The target is a DUF3850 domain-containing protein from Acinetobacter.

Target sequence: MDLIEKYGSYDAAKAKQQELSKMAADPRLLFVGNIIKEIGEIEIGLLDYRRQHNIFEVGDKVVFKNVEKFKDNMLQVAHIELQKVLDIKSGLNGYTSFDELRHAEPEELEAGKRLEVNQ

Starting nanobody: QWQLVESGGGLVQAGGSLRLSCTASGFTVSEYITGWYRQTAGNEREWVAFIWGETVEIYADSVKGRFTISRDNAKNTVYLQMNSLKPEDTAVYYCATIDLEGVIELEYWGQGTPVTVSS

This is the structural model for those sequences.
């Protein structure tokens, strides 16, 4: 189901996800699993939107585009304005232009690193 | 039957890193929503991070950019990499899995692994 069709806009979907996150943290709720599931479904839609529009947010899994210039590390966006990234394996921080990055593909997420063309 | 066993908790200095592990038995972890809650001394439960399907990872706002959830399907194990730890991260961390099959939504919890972050 398309994110925009269900929630109206990217920002509306984000707002709904934030509302659900607060609800899932309420210790009085007996069954938060459905709330966590909806949070995840919204995240799929938000991530697909960001990939399509080349947008990065804190938490996004990214790799360097230029294989000749940069290693195959998988990074996580840590801070947008500071252009800060976190190396997932080592836990070390780095700083780089987000123009050097792309979203990790599903196969890369499974492998934990940038995947090169087989050859 | 179904069990979740957490490990990797301990005492760590602020700014440090820790990796938690959660090994499942009795079910295949990749088929369910699996992740972490934490509970502080005030008995407030907070969801932390969950992994779902092949690519969905969701994080509470308080840990985005610092924590990373991952899964090793061959070991039936989910990990939580915690970086840039703060005293506010002090809690007992519980691995949990959410079974949404059938008629009844169920959550399964491990016994918890305590994490103390000293200033």

All structures and changes in binding described here come from computation, not from experiment.

## Mutant 1: F50P/I98P/L100D

In the starting nanobody, F50 in CDR2 rests on target I36, while in CDR3, I98 touches target G33 and I36, and L100 touches target K37. Substituting two prolines and an aspartate is predicted to impair binding severely.

No reliable pose emerges. The mutations probably strip hydrophobic cover from the target helix, and the prolines may also distort the binder's backbone, but their effects can't be separated.

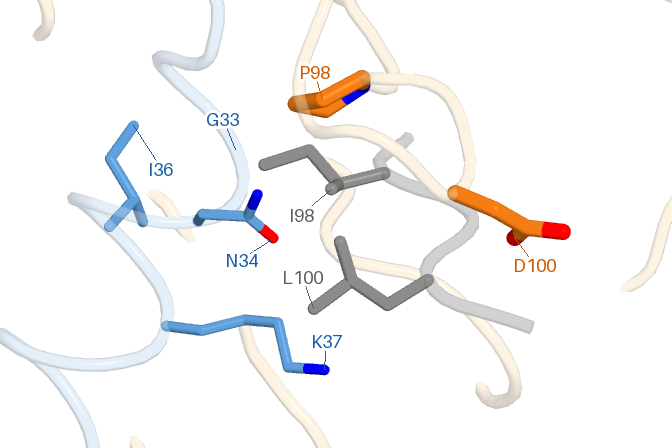
I98P/L100D beside target G33, N34, I36 and K37, with old side chains in gray, new ones in orange and target residues in blue. The close-ups each come from a single predicted structure, whose polar contacts are dashed; the text follows the consensus of the predictions, so the two can differ.

## Mutant 2: I33N/E57M

The binder's I33 in CDR1 lies against target K37, and E57 in CDR2 forms a salt bridge with target K61. This mutant scores far below the start.

Its placement on the target is uncertain. Methionine cannot keep the charge pair, and asparagine puts a polar amide at a packing position, so either could be responsible.

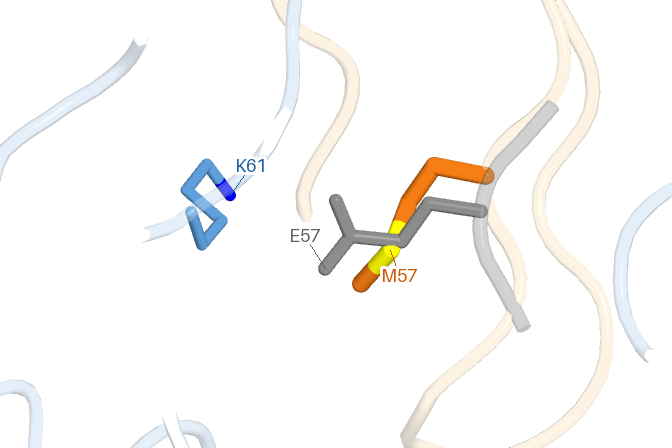
E57M next to target K61.

## Mutant 3: W52D/E57P/I58T

All three positions are in CDR2. W52 spans target K37, G40, E41 and I44, E57 pairs with target K61, and I58 meets target I39, G40 and E43. Predicted binding falls sharply, leaving the start as the best design so far.

The complex can't be modelled with confidence. Losing a broad aromatic surface together with a salt bridge is a plausible cause.

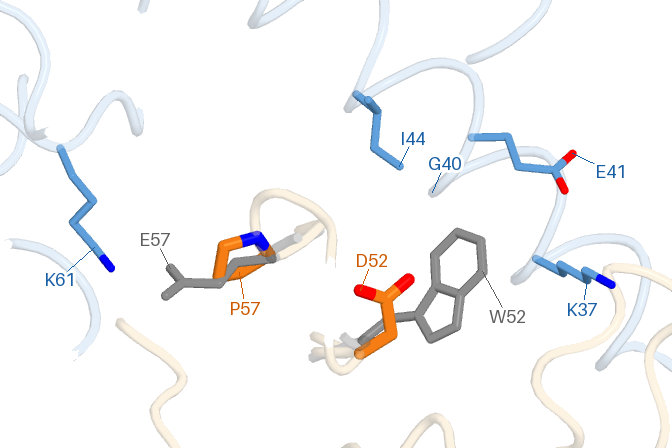
W52D/E57P overlaid on the starting pose, with target K37, G40, E41, I44 and K61.

## Mutant 4: T55S/I58F/E107I

In CDR2, T55 touches target P106 and L109, and I58 sits on target I39, G40 and E43. E107 in CDR3 only grazes target V32 and G33. The mutant scores far above the start, and all three mutations are carried forward.

F58 keeps target I39 and reaches Q17 and S21, while S55 and I107 have no lasting contact. The backbone of binder F67 gains a hydrogen bond to target Q76, though binder Y37 leaves target V32. The ring's reach might help, as might removing a charge from the rim of the interface, but no mutation is tested alone.

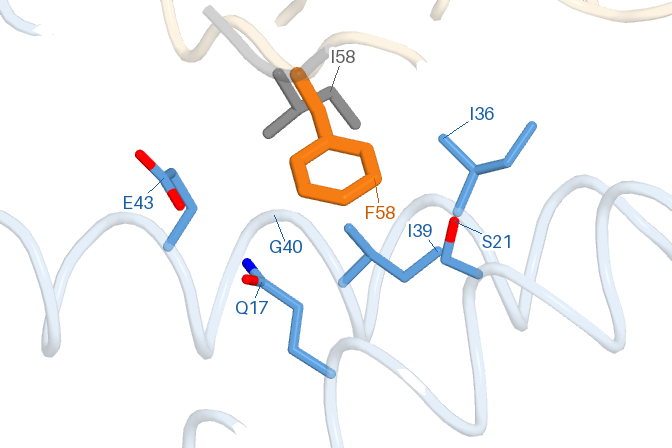
I58F among target Q17, S21, I36, I39, G40 and E43.

## Mutant 5: F50S/I98Y/L100K

In mutant 4, F50 covers target I36, I98 touches target G33, and L100 touches target G33 and K37. Changing all three is predicted to diminish binding greatly.

The binder shifts on the target. Y98 finds target V32 and G33, but S50 only brushes target I36, and K100 hardly reaches target K37. Serine is probably too small to stand in for the ring, and a lysine facing another lysine may be repelled.

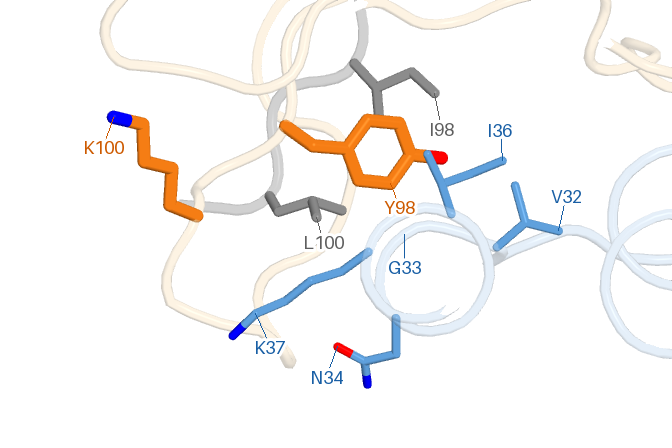
I98Y/L100K with target V32, G33, N34, I36 and K37.

## Mutant 6: W52M/V56I

Here W52 lies on target I36 and G40, and its CDR2 neighbour V56 on target G40 and I44. The result is about level with mutant 4, so neither mutation is kept.

M52 contacts target G40 and E41, and I56 holds on to target I44. The framework gains some contacts near target A24 and P27, while binder I33 loses target G33 and I36. This patch seems to accept other sizeable hydrophobic side chains, although gains and losses could be cancelling.

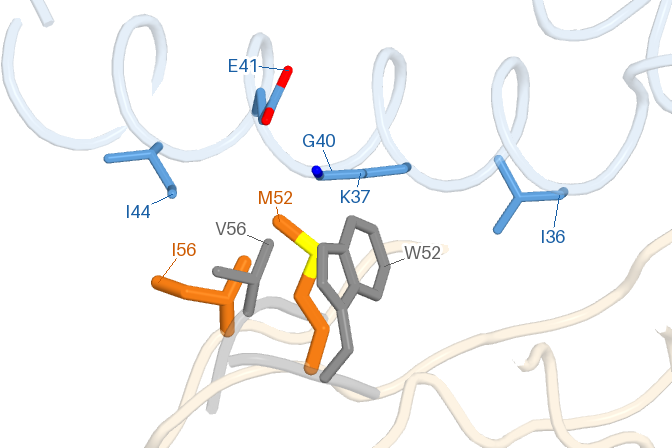
W52M/V56I against target I36, K37, G40, E41 and I44.

## Mutant 7: W52D/F58I

This pair replaces the tryptophan over target I36 and G40 and the phenylalanine touching target Q17, S21 and I39. It scores below mutant 4.

I58 settles on target I36 and I39, but D52 makes no stable contact, and binder I33 and L100 both lose target K37. Aspartate is the likelier cause: it is too short to cover the helix, and it brings negative charge near target E41.

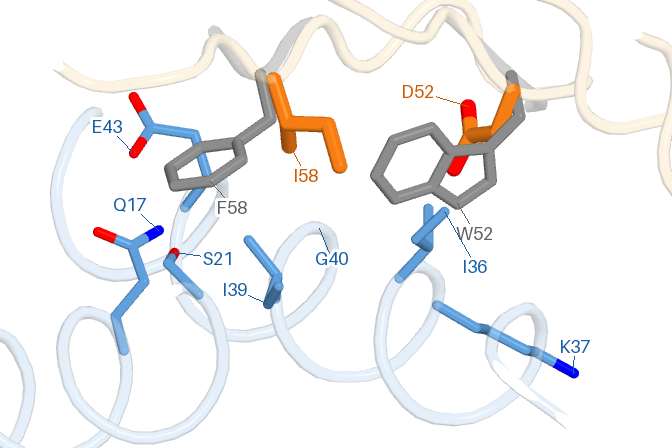
W52D/F58I with target Q17, S21, I36, K37, I39, G40 and E43.

## Mutant 8: W52D/F58T

The same two aromatics change, this time with threonine replacing the ring on target Q17, S21 and I39. Compared with mutant 4, this is predicted to impair binding heavily.

There is no dependable pose to inspect. However, the mutant differs from mutant 7 only at position 58, so alongside D52, isoleucine does better than threonine. Its larger nonpolar surface may matter more once W52 is gone.

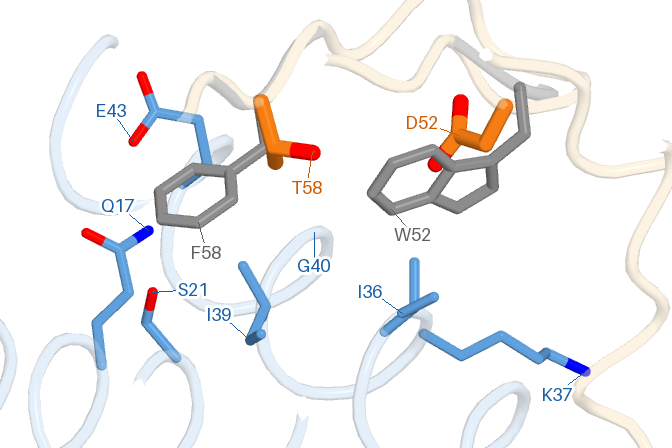
W52D/F58T placed on the pose of mutant 4, with target Q17, S21, I36, K37, I39 and G40.

## Mutant 9: E57P/F58T

E57 supplies the salt bridge to target K61, and the adjacent F58 touches target Q17, S21 and I39. The double mutant scores far below the best design so far.

It finds no convincing position on the target. Proline removes both the charge and a backbone NH, which could unsettle this stretch of CDR2, and the smaller residue at 58 may add to the loss.

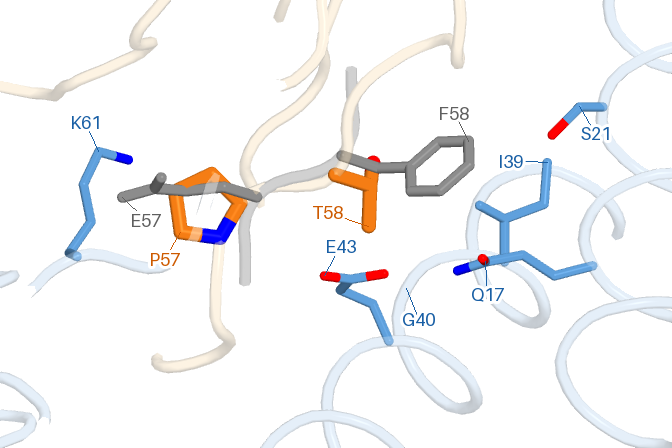
E57P/F58T near target Q17, S21, I39, G40, E43 and K61.

## Mutant 10: I33N/L100Y

Binder I33 and L100 both lean on target G33 and K37, and I33 also reaches target I36. A large drop in predicted binding follows, so mutant 4 stays.

The pose is unresolved. I33N also appears in the poorly scoring mutant 2, which suggests a polar side chain is unwelcome there, but the bulky tyrosine could contribute too.

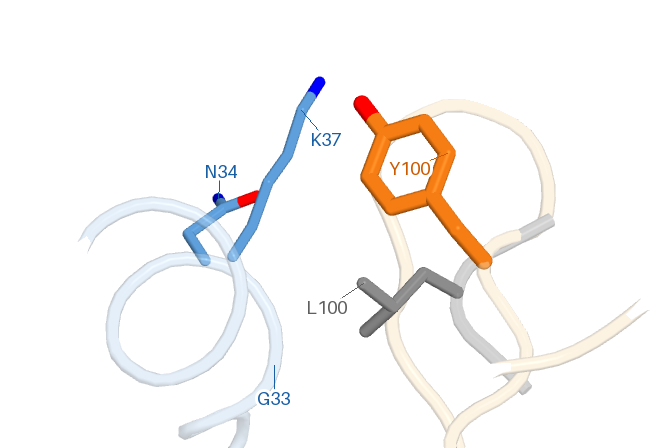
L100Y beside target G33, N34 and K37.

## Mutant 11: I33F/L100V/E105M

I33 and L100, both on target G33 and K37, now change along with E105 in CDR3. That glutamate lies against target F31 and V32 and hydrogen bonds to the backbone of target V32 and G33. The combination scores far below mutant 4.

F33 touches target K37 and G40, and V100 only skims K37. M105 contacts target G33, N34 and K37, with a backbone hydrogen bond to N34. A carboxylate suits the free NH groups at the start of a helix, and methionine's new contacts may not compensate for it. The size changes at 33 and 100 could also spoil the fit.

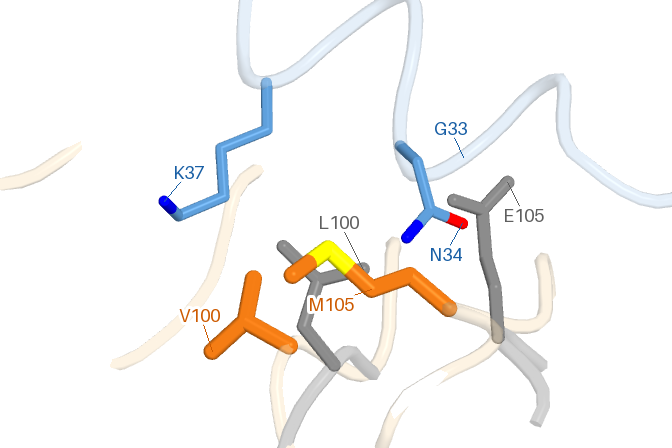
L100V/E105M with target G33, N34 and K37, the earlier binder superimposed on the new pose.

## Mutant 12: F58T/I104D

F58 touches target Q17, S21 and I39, whereas I104 in CDR3 has no regular partner on the target. Together the mutations are predicted to improve binding, and this becomes the best design so far.

T58 retains only target I39, and D104 makes no steady contact. Binder L100 picks up target N34, while binder I33 loses target I36. These contacts don't explain the gain. Since T58 is tolerated here, W52D and E57P look like the main problems in mutants 8 and 9, unless D104 is masking a cost.

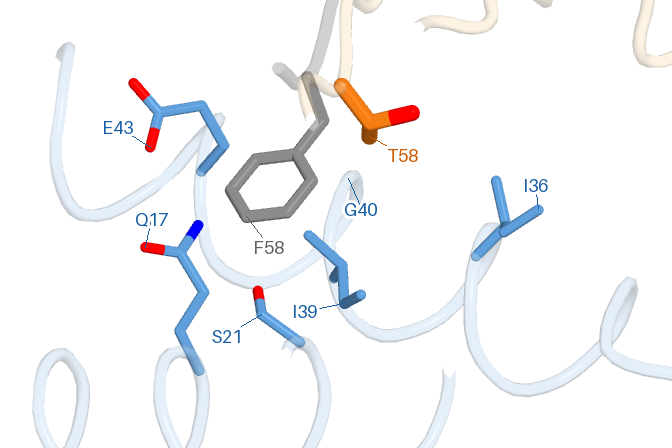
F58T among target Q17, S21, I36, I39, G40 and E43.

## Mutant 13: W52D/E57P

In mutant 12, W52 covers target K37, G40 and E41, and E57 still pairs with target K61. Replacing both is predicted to diminish binding drastically.

No trustworthy pose results. As in mutant 3, the likely reason is that CDR2 loses its largest packing surface and its salt bridge at once.

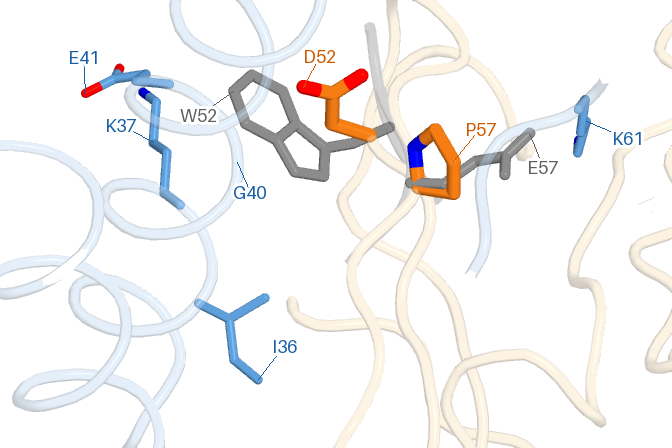
W52D/E57P overlaid on the pose of mutant 12, with target I36, K37, G40, E41 and K61.

## Mutant 14: W52Y/T58I

W52, on target K37, G40 and E41, becomes a smaller aromatic, and T58, on target I39, becomes isoleucine. Predicted binding is essentially unchanged, and mutant 12 is retained.

Y52 lies over target K37 and G40 and hydrogen bonds to the K37 backbone. Binder I58 and I33 both gain target I36. Tyrosine appears to be a workable substitute, though a benefit from I58 could be hiding a loss at 52.

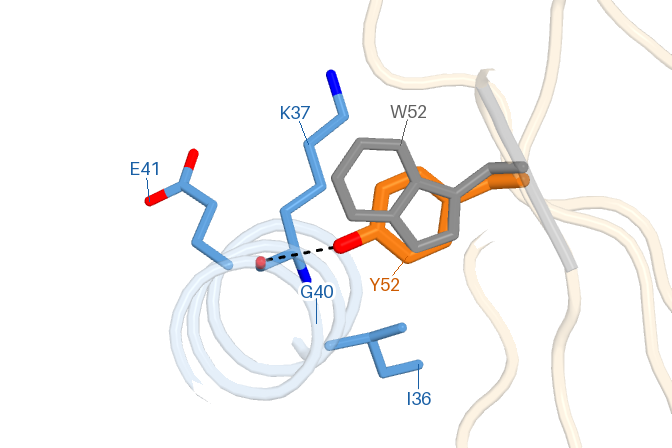
W52Y against target I36, K37, G40 and E41.

## Mutant 15: E57P/L100K

E57 pairs with target K61, and L100 now sits on target G33 and N34. This mutant scores far below mutant 12.

How it would dock is unclear. Every mutant carrying either change fares badly, consistent with a broken salt bridge and an unfavorable positive charge near target K37, but neither is isolated.

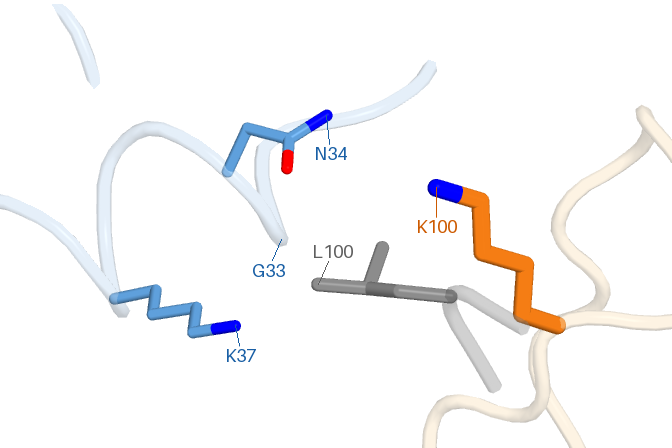
L100K placed on the pose of mutant 12, with target G33, N34 and K37.

## Mutant 16: E54D/T58I

E54 in CDR2 has no persistent target contact, and T58 touches only target I39. The pair is predicted to boost binding over mutant 12, and both mutations are kept.

I58 bridges target I36 and I39, and binder I33 regains target I36, while L100 loses target N34. D54 still has no steady partner. Better hydrophobic packing is a reasonable guess, but T58I gives no net gain in mutant 14, so D54 or keeping W52 may also matter.

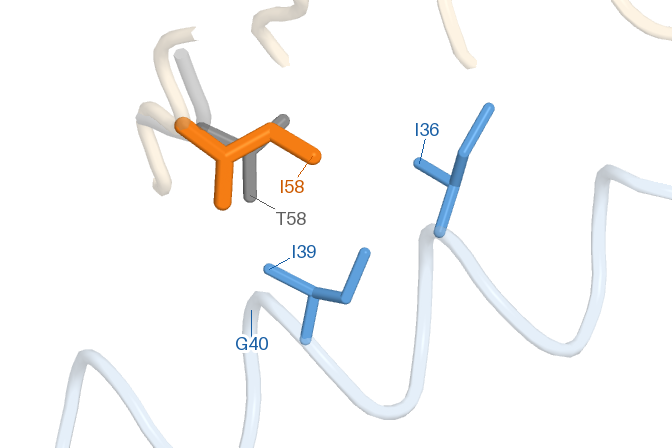
T58I beside target I36, I39 and G40.

## What the predictions favor

Mutant 16 is the best design overall, scoring far above the start with a confidently modelled interface.

Final sequence: QWQLVESGGGLVQAGGSLRLSCTASGFTVSEYITGWYRQTAGNEREWVAFIWGDSVEIYADSVKGRFTISRDNAKNTVYLQMNSLKPEDTAVYYCATIDLEGVDELIYWGQGTPVTVSS

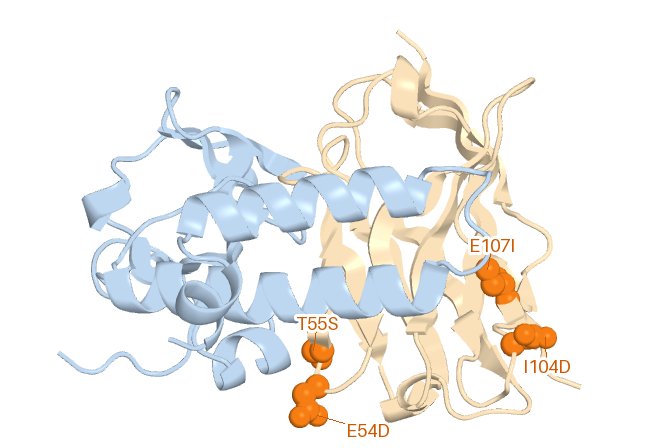
The whole final complex, with the target in pale blue, the binder in pale orange and side chains that differ from the start as orange spheres.

The net change is E54D/T55S/I104D/E107I. None of these residues steadily touches the target, so direct contacts don't account for the predicted improvement.

The predictions favor hydrophobic cover along the target helix from G33 to I44, supplied by binder I33, F50, W52, V56, I58, I98 and L100. Position 52 suits a large side chain, with methionine and tyrosine holding level in the combinations tried. Position 58 is more permissive: phenylalanine, threonine and isoleucine each appear in an improved design.

Around that core, the favored designs keep glutamate at 57 for target K61 and at 105 for the backbone of target V32 and G33. In the framework, W47 lies on target S21, A24 and A25, and residues 66 to 68 hydrogen bond to target Q76, though no mutant tests them.

The changes to avoid, all judged in combination, are aspartate at 52, proline at 50, 57 or 98, small polar residues at 33 or 50, charge at 100, and loss of either glutamate. Added aromatic bulk at 33, 98 or 100 also appears only in poorly scoring mutants, so the predictions favor keeping isoleucine or leucine there.